Design review: a 69-residue minibinder for a CENP-V/GFA domain-containing protein

The target is a CENP-V/GFA domain-containing protein from Cellvibrionales, and the sequence used may be one domain of it.

Target sequence: MSRRGRCLCGGVKIETSVGQCGLDICHCKNCQLQTGGPFAAFLALPLAELTLSGPLRRFDDNRTVSGNVVERFFCERCGSPCYVRVQRAPNTAYVFSGLFDETDDLSPKGHGWTSQKHQWVEIREDEPQFDVDPGLYPE

Starting binder sequence: SLRERFEPVANTDPDAAIRVLEEAPDDPIAQDLLDLLKGMRDKGRYRPDNPQDQQAMRWVADRYLDFLQ

Computed backbone of the complex, before any changes:
């Protein structure tokens, strides 16, 4: 099944043929700053499985604890965060799950950077947690 | 196929999993997965008798399994 999504203003459009995917939850401070929320929820998808259009702009974030550069893409018109790429996995896009129209069928696969999680955010006991990053989360 | 060679070792044998992915240098997803697995192994984050590290290996492998050709 395909999934479709858009930024707040509708100028950026995103589509993927990938129907089955877990959510990667990143609790790091940079994801909190980028979203203005308590964490980010991503679909981690091959770039080749994405169709992207619209006024995307990039910010290269080199202020990460891991030392990785994170390329943060957002709508230049409305500011919506759209997706990120990391240097260690350059063929993978981490797409903010909130852009997609329908994601109620998805559930968290795991939580990274829980050392930076707000204490009021509760994680289900059956969802894996990593205090830093096992190699899955963008930061 | 690459998936058929990778899946039996993906969650249990990181050295074998890495060797399988090294056989597919032209597959961009396999190379992303290879770099992630090497990062886990080479930075000392993988302890083979640690259940959390075993689970992390499964998560890394399972993320990409359906995208391997």

Every structure and every binding outcome described here came from a structure prediction model, not from a laboratory measurement.

Trial 1 tested the edit D32E on the starting design, the first template, and it is predicted to be deleterious. D32 sits on the binder's helix 3, where it packed against the target's A89 and N91 and hydrogen-bonded to the side chains and backbone of N91 and T92. The model could not place the variant with confidence, so its new contacts are unknown. Glutamate keeps the charge but is longer, and that extra length probably suits this tight set of hydrogen bonds less well. D32 stayed.

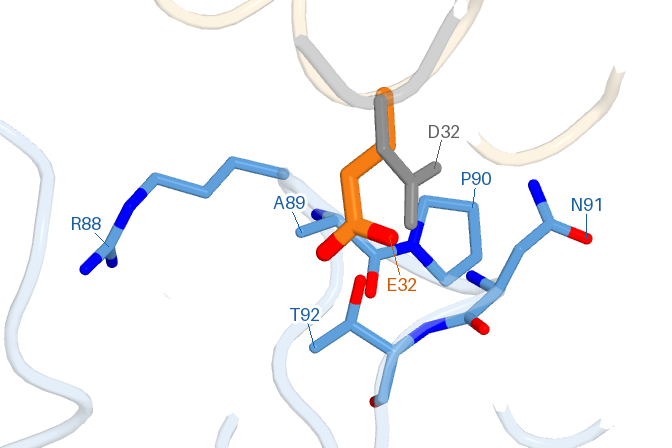
D32E laid onto the earlier design's pose, with the old side chain in gray, the new one in orange and target residues R88, A89, P90, N91 and T92 in blue. Throughout, dashed lines are the polar contacts of just the one model drawn; the text goes by what most predictions agree on, which may be fewer bonds.

Trial 2 moved to helix 4 with R63K, and the variant is a poorer predicted binder than the template. R63 formed a salt bridge with the target's D24, hydrogen-bonded to Y94 and to the backbone of L136, and lay against A44 and L136. No reliable pose emerged for K63. Lysine is also positive, but it has fewer groups for hydrogen bonding, so it may be unable to serve all of these partners at once. The arginine was kept.

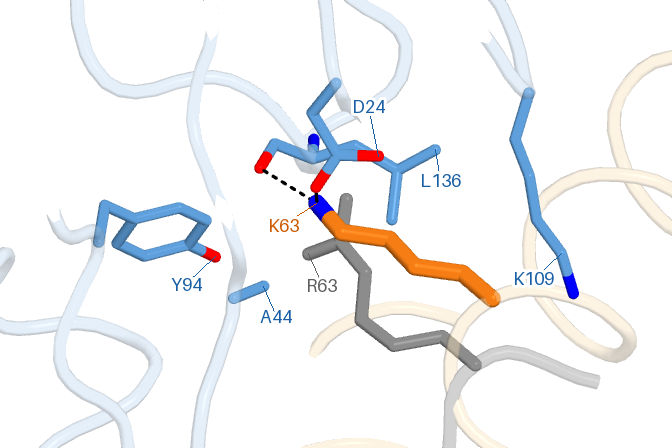
R63K beside target residues D24, A44, Y94, K109 and L136.

Trial 3 tried L36T on helix 3, and predicted affinity is lower. In the template, L36 rested against the target's R88. The variant's position could not be modelled with confidence. Threonine is smaller and more polar than leucine, so a loss of nonpolar contact is a likely cause. The template was unchanged.

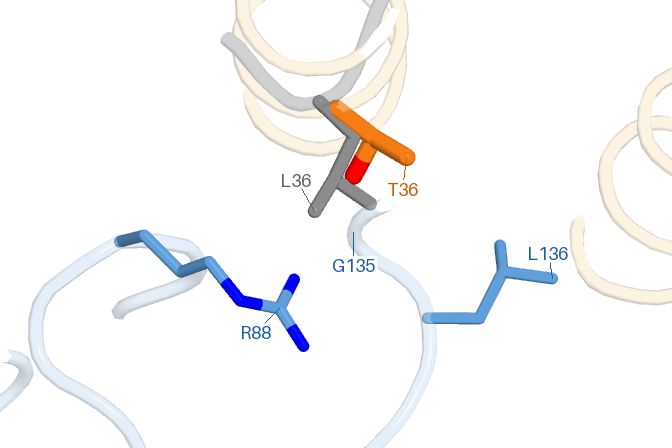
L36T near target residues R88, G135 and L136.

Trial 4 returned to position 32 with D32P, which is predicted to be harmful. The aspartate's contacts with A89, N91 and T92 were again at stake, and again the model gave no dependable pose. Proline has no charge and no side-chain group that can hydrogen-bond, and it tends to disrupt a helix, so either effect could be to blame. D32 remained in the template.

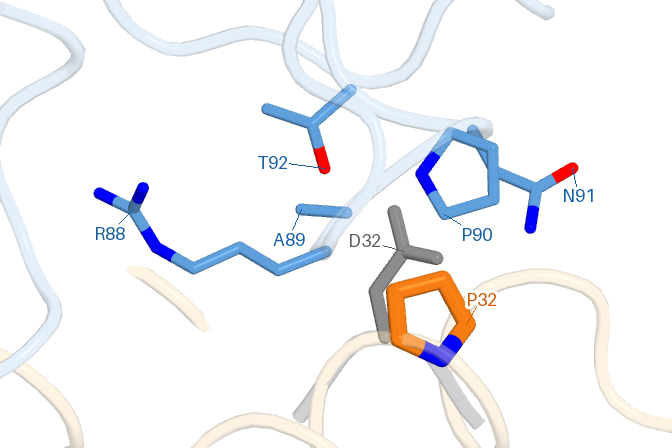
D32P laid onto the earlier design's pose, with target residues R88, A89, P90, N91 and T92.

Trial 5 was M40A, also on helix 3, and the modelled interface deteriorates. M40 had packed against the target's P134. Where A40 would sit is uncertain, but alanine is much shorter than methionine and probably covers less of that proline. The methionine was retained.

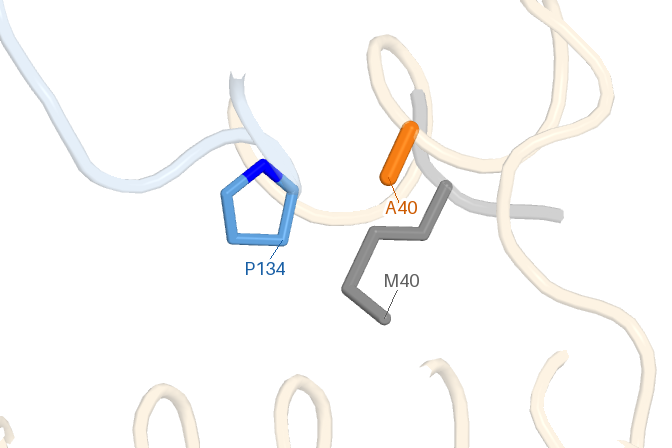
M40A next to target residue P134.

Trial 6 replaced the helix 4 arginine with an aromatic residue, R63F, and the result is a poorer predicted binder. The original side chain had paired with D24 and hydrogen-bonded to Y94 and the backbone of L136. The variant's pose was not trustworthy. Phenylalanine can offer nonpolar surface but has no charge to answer D24, which is the likeliest weakness. R63 stayed in place.

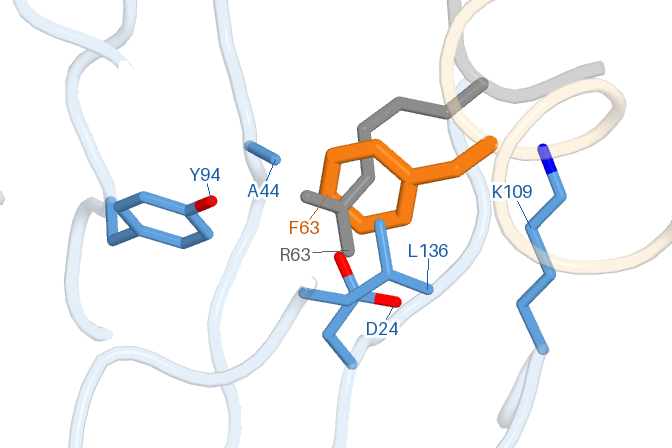
R63F with target residues D24, A44, Y94, K109 and L136.

Trial 7 changed a loop residue, R45F, and is predicted to be neutral. R45's side chain had hydrogen-bonded to the backbone of the target's D133. In its place, F45 packed on P134, while the binder's K43 formed a salt bridge with D133. These new contacts may have made up for the lost hydrogen bond. With no predicted gain, the edit was not adopted, and R45 remained.

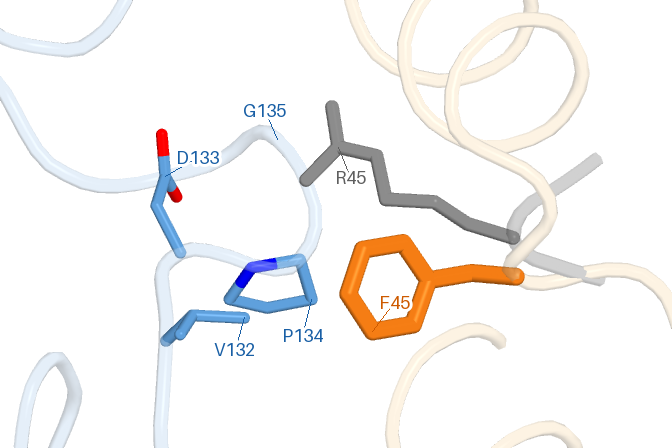
R45F close to target residues V132, D133, P134 and G135.

Trial 8 was W59V on helix 4, and predicted affinity is lower. W59 lay across the target's K109, F130 and L136. The model was not confident about how the variant would bind. Valine is far smaller and is not aromatic, so it probably leaves much of this broad surface uncovered. The tryptophan was kept.

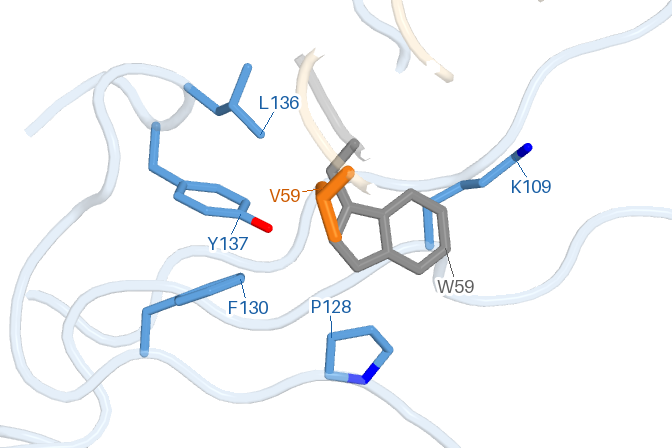
W59V among target residues K109, P128, F130, L136 and Y137.

Trial 9 introduced G39Y on helix 3, and the variant is a better predicted binder than the template. G39 had made no steady contact with the target, whereas Y39 packed on R88 and G135. Elsewhere, W59 gained a hydrogen bond to D24 and packing on H111, while M40 lost its contact with P134. A large aromatic side chain probably filled space that glycine had left empty. G39Y was carried forward into the new template.

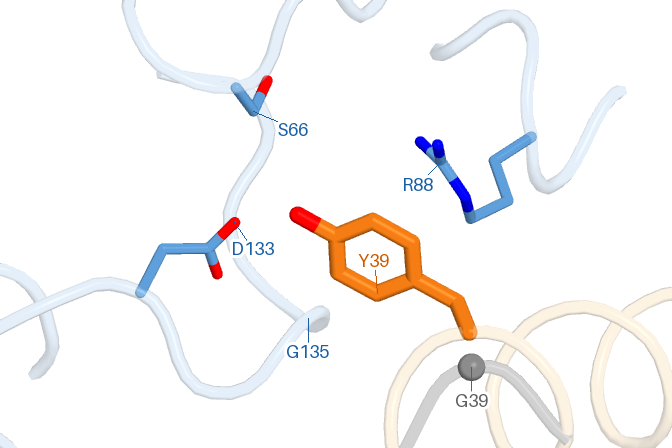
G39Y alongside target residues S66, R88, D133 and G135.

Trial 10 tested F67R near the end of helix 4, and the modelled interface deteriorates greatly. F67 had packed on the target's V18 and P46. The model found no convincing position for the variant. Arginine brings a positive charge to a spot where the template offered nonpolar surface to nonpolar residues, a likely mismatch. The phenylalanine remained.

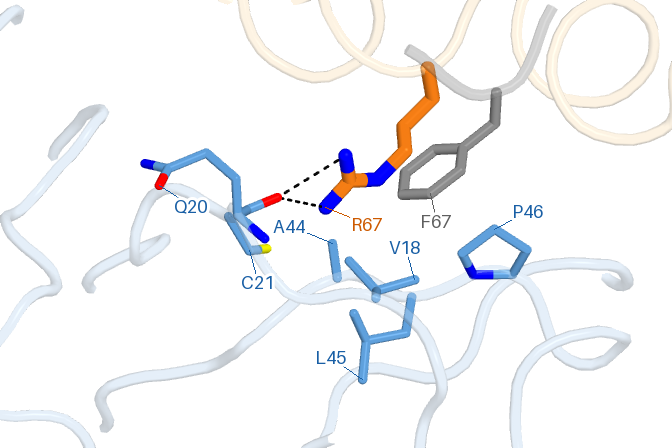
F67R facing target residues V18, Q20, C21, A44, L45 and P46.

Trial 11 made the edit I29M on helix 3, and is predicted to be strongly beneficial. Both side chains packed on the target's P46 and N91, so the direct contacts at position 29 did not change. M40 and A56 each gained packing on P134, while R63 lost its hydrogen bond to Y94. Methionine's longer, more flexible side chain may fit better here, but the listed contacts do not account for so large a gain. I29M joined G39Y in the template.

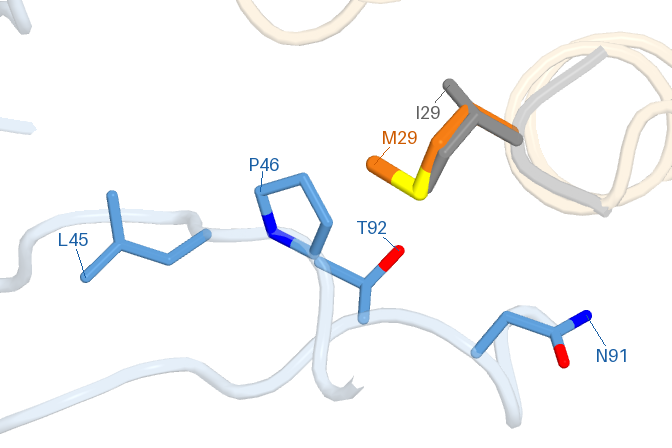
I29M by target residues L45, P46, N91 and T92.

Trial 12 revisited position 39 with Y39R, and predicted affinity is far lower. The tyrosine had packed on the target's R88 and G135. The variant had no confident placement. Arginine gives up the aromatic ring and puts a second positive charge close to R88, so repulsion is a reasonable suspicion. Y39 was retained.

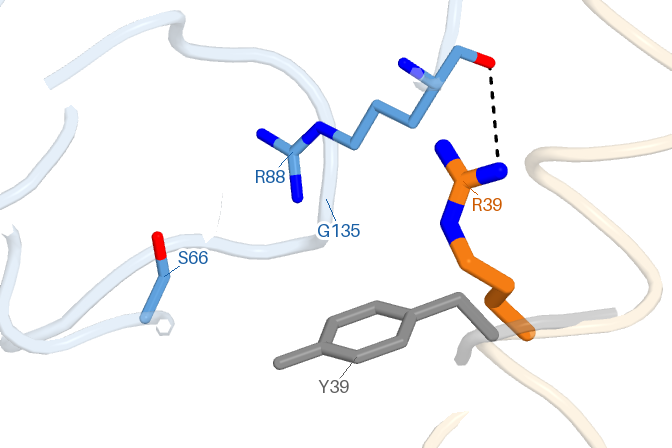
Y39R near target residues S66, R88 and G135.

Trial 13 was F67V, and it is predicted to be highly deleterious. This time the model did give a pose. V67 still packed on P46 but no longer reached V18. R63 regained its hydrogen bond to Y94, yet L36 lost R88, M40 lost P134 and W59 lost G112. Valine is nonpolar like phenylalanine but much smaller, which suggests that bulk matters here as well as greasiness. F67 stayed.

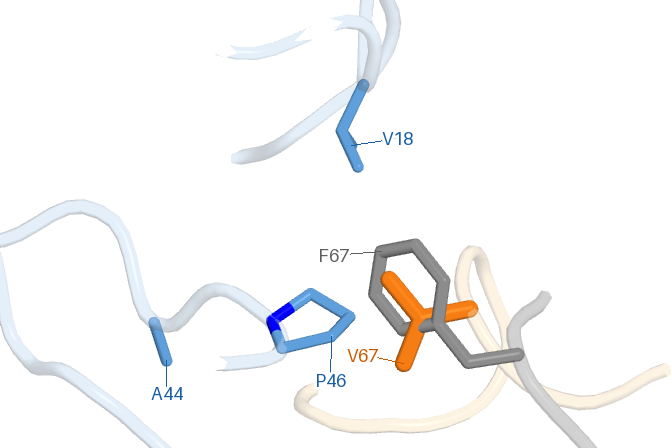
F67V beside target residues V18, A44 and P46.

Trial 14 removed a single hydroxyl group from helix 4 with Y64F, and the variant is a much poorer predicted binder. Y64 had hydrogen-bonded to the target's T92 and packed on L136, whereas F64 kept only a marginal contact with T92. W59 gained packing on L136 but lost its hydrogen bond to D24, and both M40 and A56 came away from P134. The missing hydroxyl explains the lost bond to T92, though the changes elsewhere may matter as much. Y64 was kept.

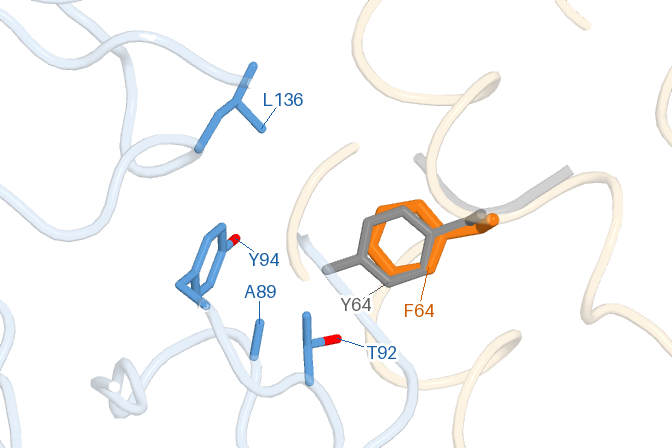
Y64F with target residues A89, T92, Y94 and L136.

Trial 15 repeated F67R, now on a template that also carried I29M, and it is predicted to be harmful. R67 packed on P46 and formed a salt bridge with the target's E49, but lost V18, and the whole binding pose shifted. M29 moved onto A44, L45 and T92 and left N91, while L36 lost R88 and M40 lost P134. One new charge pair apparently did not repay the loss of the aromatic anchor. F67 remained.

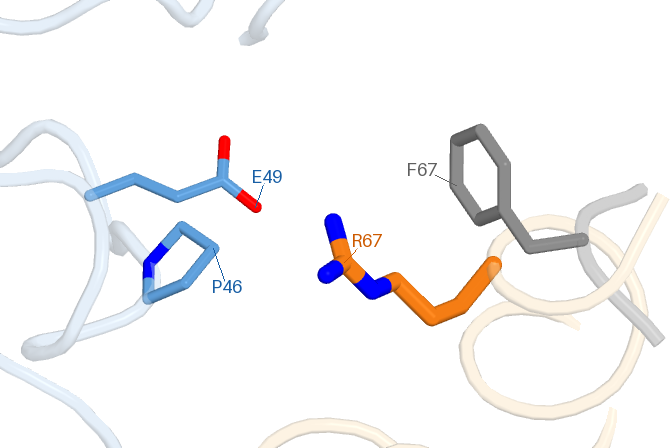
F67R, with the old binder laid onto the new pose, near target residues P46 and E49.

Trial 16 was L36R on helix 3, and the modelled interface deteriorates sharply. L36 had by now packed on R88, A89, G135 and L136. R36 kept G135 and L136, and its side chain hydrogen-bonded to Y94 and to the backbone of G135 and L136. W59 gained L136 but lost D24, H111 and G112. The added hydrogen bonds did not rescue the design, perhaps because a positive charge is unwelcome near R88. The leucine stayed.

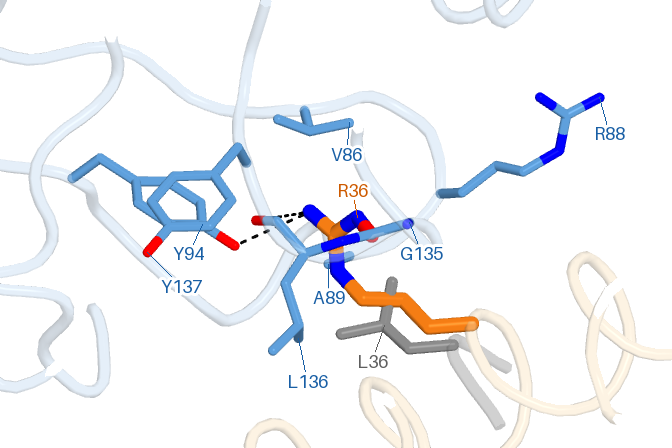
L36R among target residues V86, R88, A89, Y94, G135, L136 and Y137.

Trial 17 trimmed a helix 4 side chain, V60A, and the result is a poorer predicted binder. V60 had packed on P134, while A60 made only slight contact with L136. R63 gained hydrogen bonds to Y94 and the backbone of L136, and W59 gained packing on L136, but L36 lost R88, M40 lost P134 and Q55 lost F130. Alanine's smaller size probably loosened the packing around P134. V60 was retained.

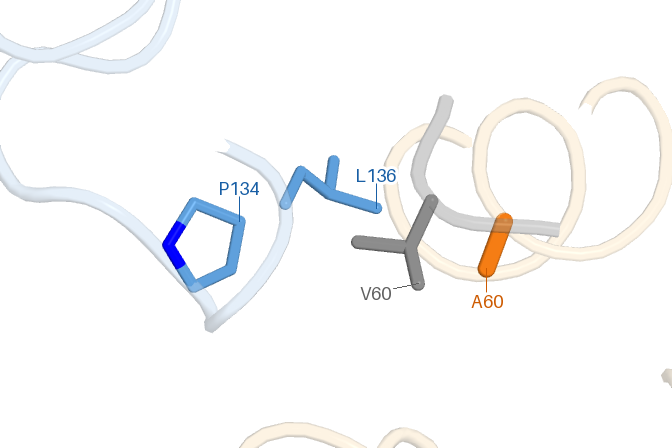
V60A close to target residues P134 and L136.

Trial 18 tried F67Y, and predicted affinity is lower. Y67 still packed on V18 and P46, and its side chain added a hydrogen bond to the backbone of A44. The one listed loss was L36's packing on L136. These contacts do not readily explain the result, though placing a polar hydroxyl in a largely nonpolar site may carry a cost. The template kept F67.

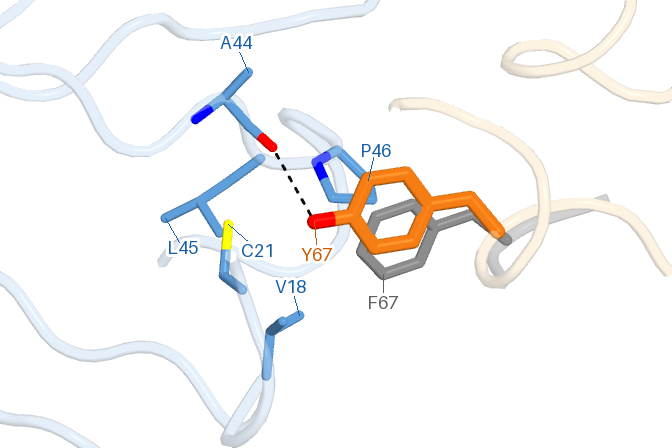
F67Y facing target residues V18, C21, A44, L45 and P46.

Trial 19 put an acid on helix 3 with L36D, and it is predicted to be beneficial. D36 gave up L36's packing on R88, A89 and G135 but kept L136, and its side chain hydrogen-bonded to the backbone of L136. Y39 gained packing on L136 and a hydrogen bond to D133, and R45 hydrogen-bonded to the backbone of D133. In exchange, A56 lost P134 and Y64 lost its hydrogen bond to T92. A negative charge probably suits the neighbourhood of R88 better than arginine's positive one. L36D was carried forward.

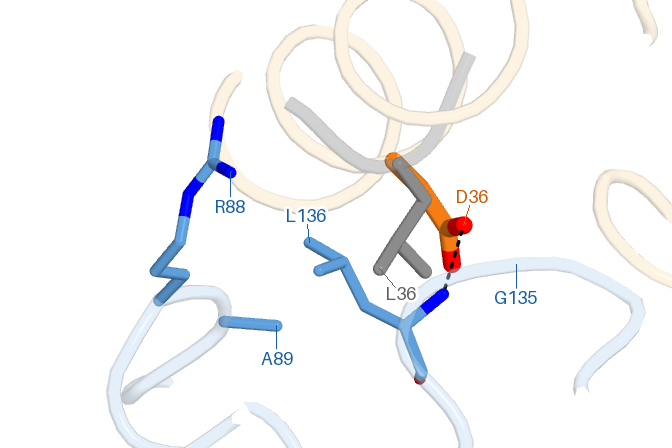
L36D next to target residues R88, A89, G135 and L136.

That was the last trial, and its variant is the overall best. It carries I29M, L36D and G39Y, and is predicted to bind far better than the starting design.

Final binder sequence: SLRERFEPVANTDPDAAIRVLEEAPDDPMAQDLLDDLKYMRDKGRYRPDNPQDQQAMRWVADRYLDFLQ

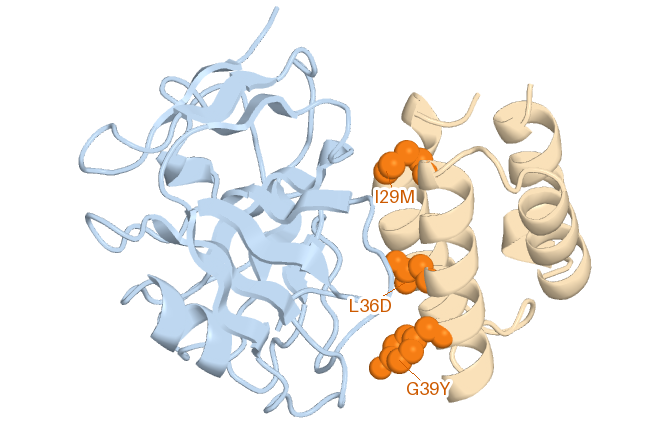
The whole final complex, with the target in pale blue, the binder in pale orange and the side chains that differ from the start as orange spheres.

The predictions favor a binder that sets two helices against this target, each with its own tasks. On helix 3, position 32 calls for aspartate, which holds N91 and T92; neither a longer acid nor proline served. Position 39 wants a large aromatic, and tyrosine there reaches N68, D133, G135 and L136 in the final model; arginine should be avoided. Position 36 favors aspartate over leucine, and arginine did badly. Threonine also failed there, but on the earlier template, so polarity alone is not a safe guide. Methionine is favored at 29, for reasons the contacts leave open, and at 40, where alanine was too small.

On helix 4, position 67 needs phenylalanine, since a smaller, a charged and a hydroxyl-bearing replacement all lost ground. Position 63 needs arginine to pair with D24. Position 59 favors tryptophan, whose final contacts run from D24 through K109 to H111 and on to F130, P134 and Y137. Valine is preferred to alanine at 60. Tyrosine is preferred at 64, although its bond to T92 is absent from the final model, so the hydroxyl's role is unsettled. The loop residue at 45 tolerated phenylalanine and looks the most open to change. Overall, the predictions advise against shrinking the side chains that pack on the target, and against placing new positive charge near R88 or in the nonpolar site around V18 and P46.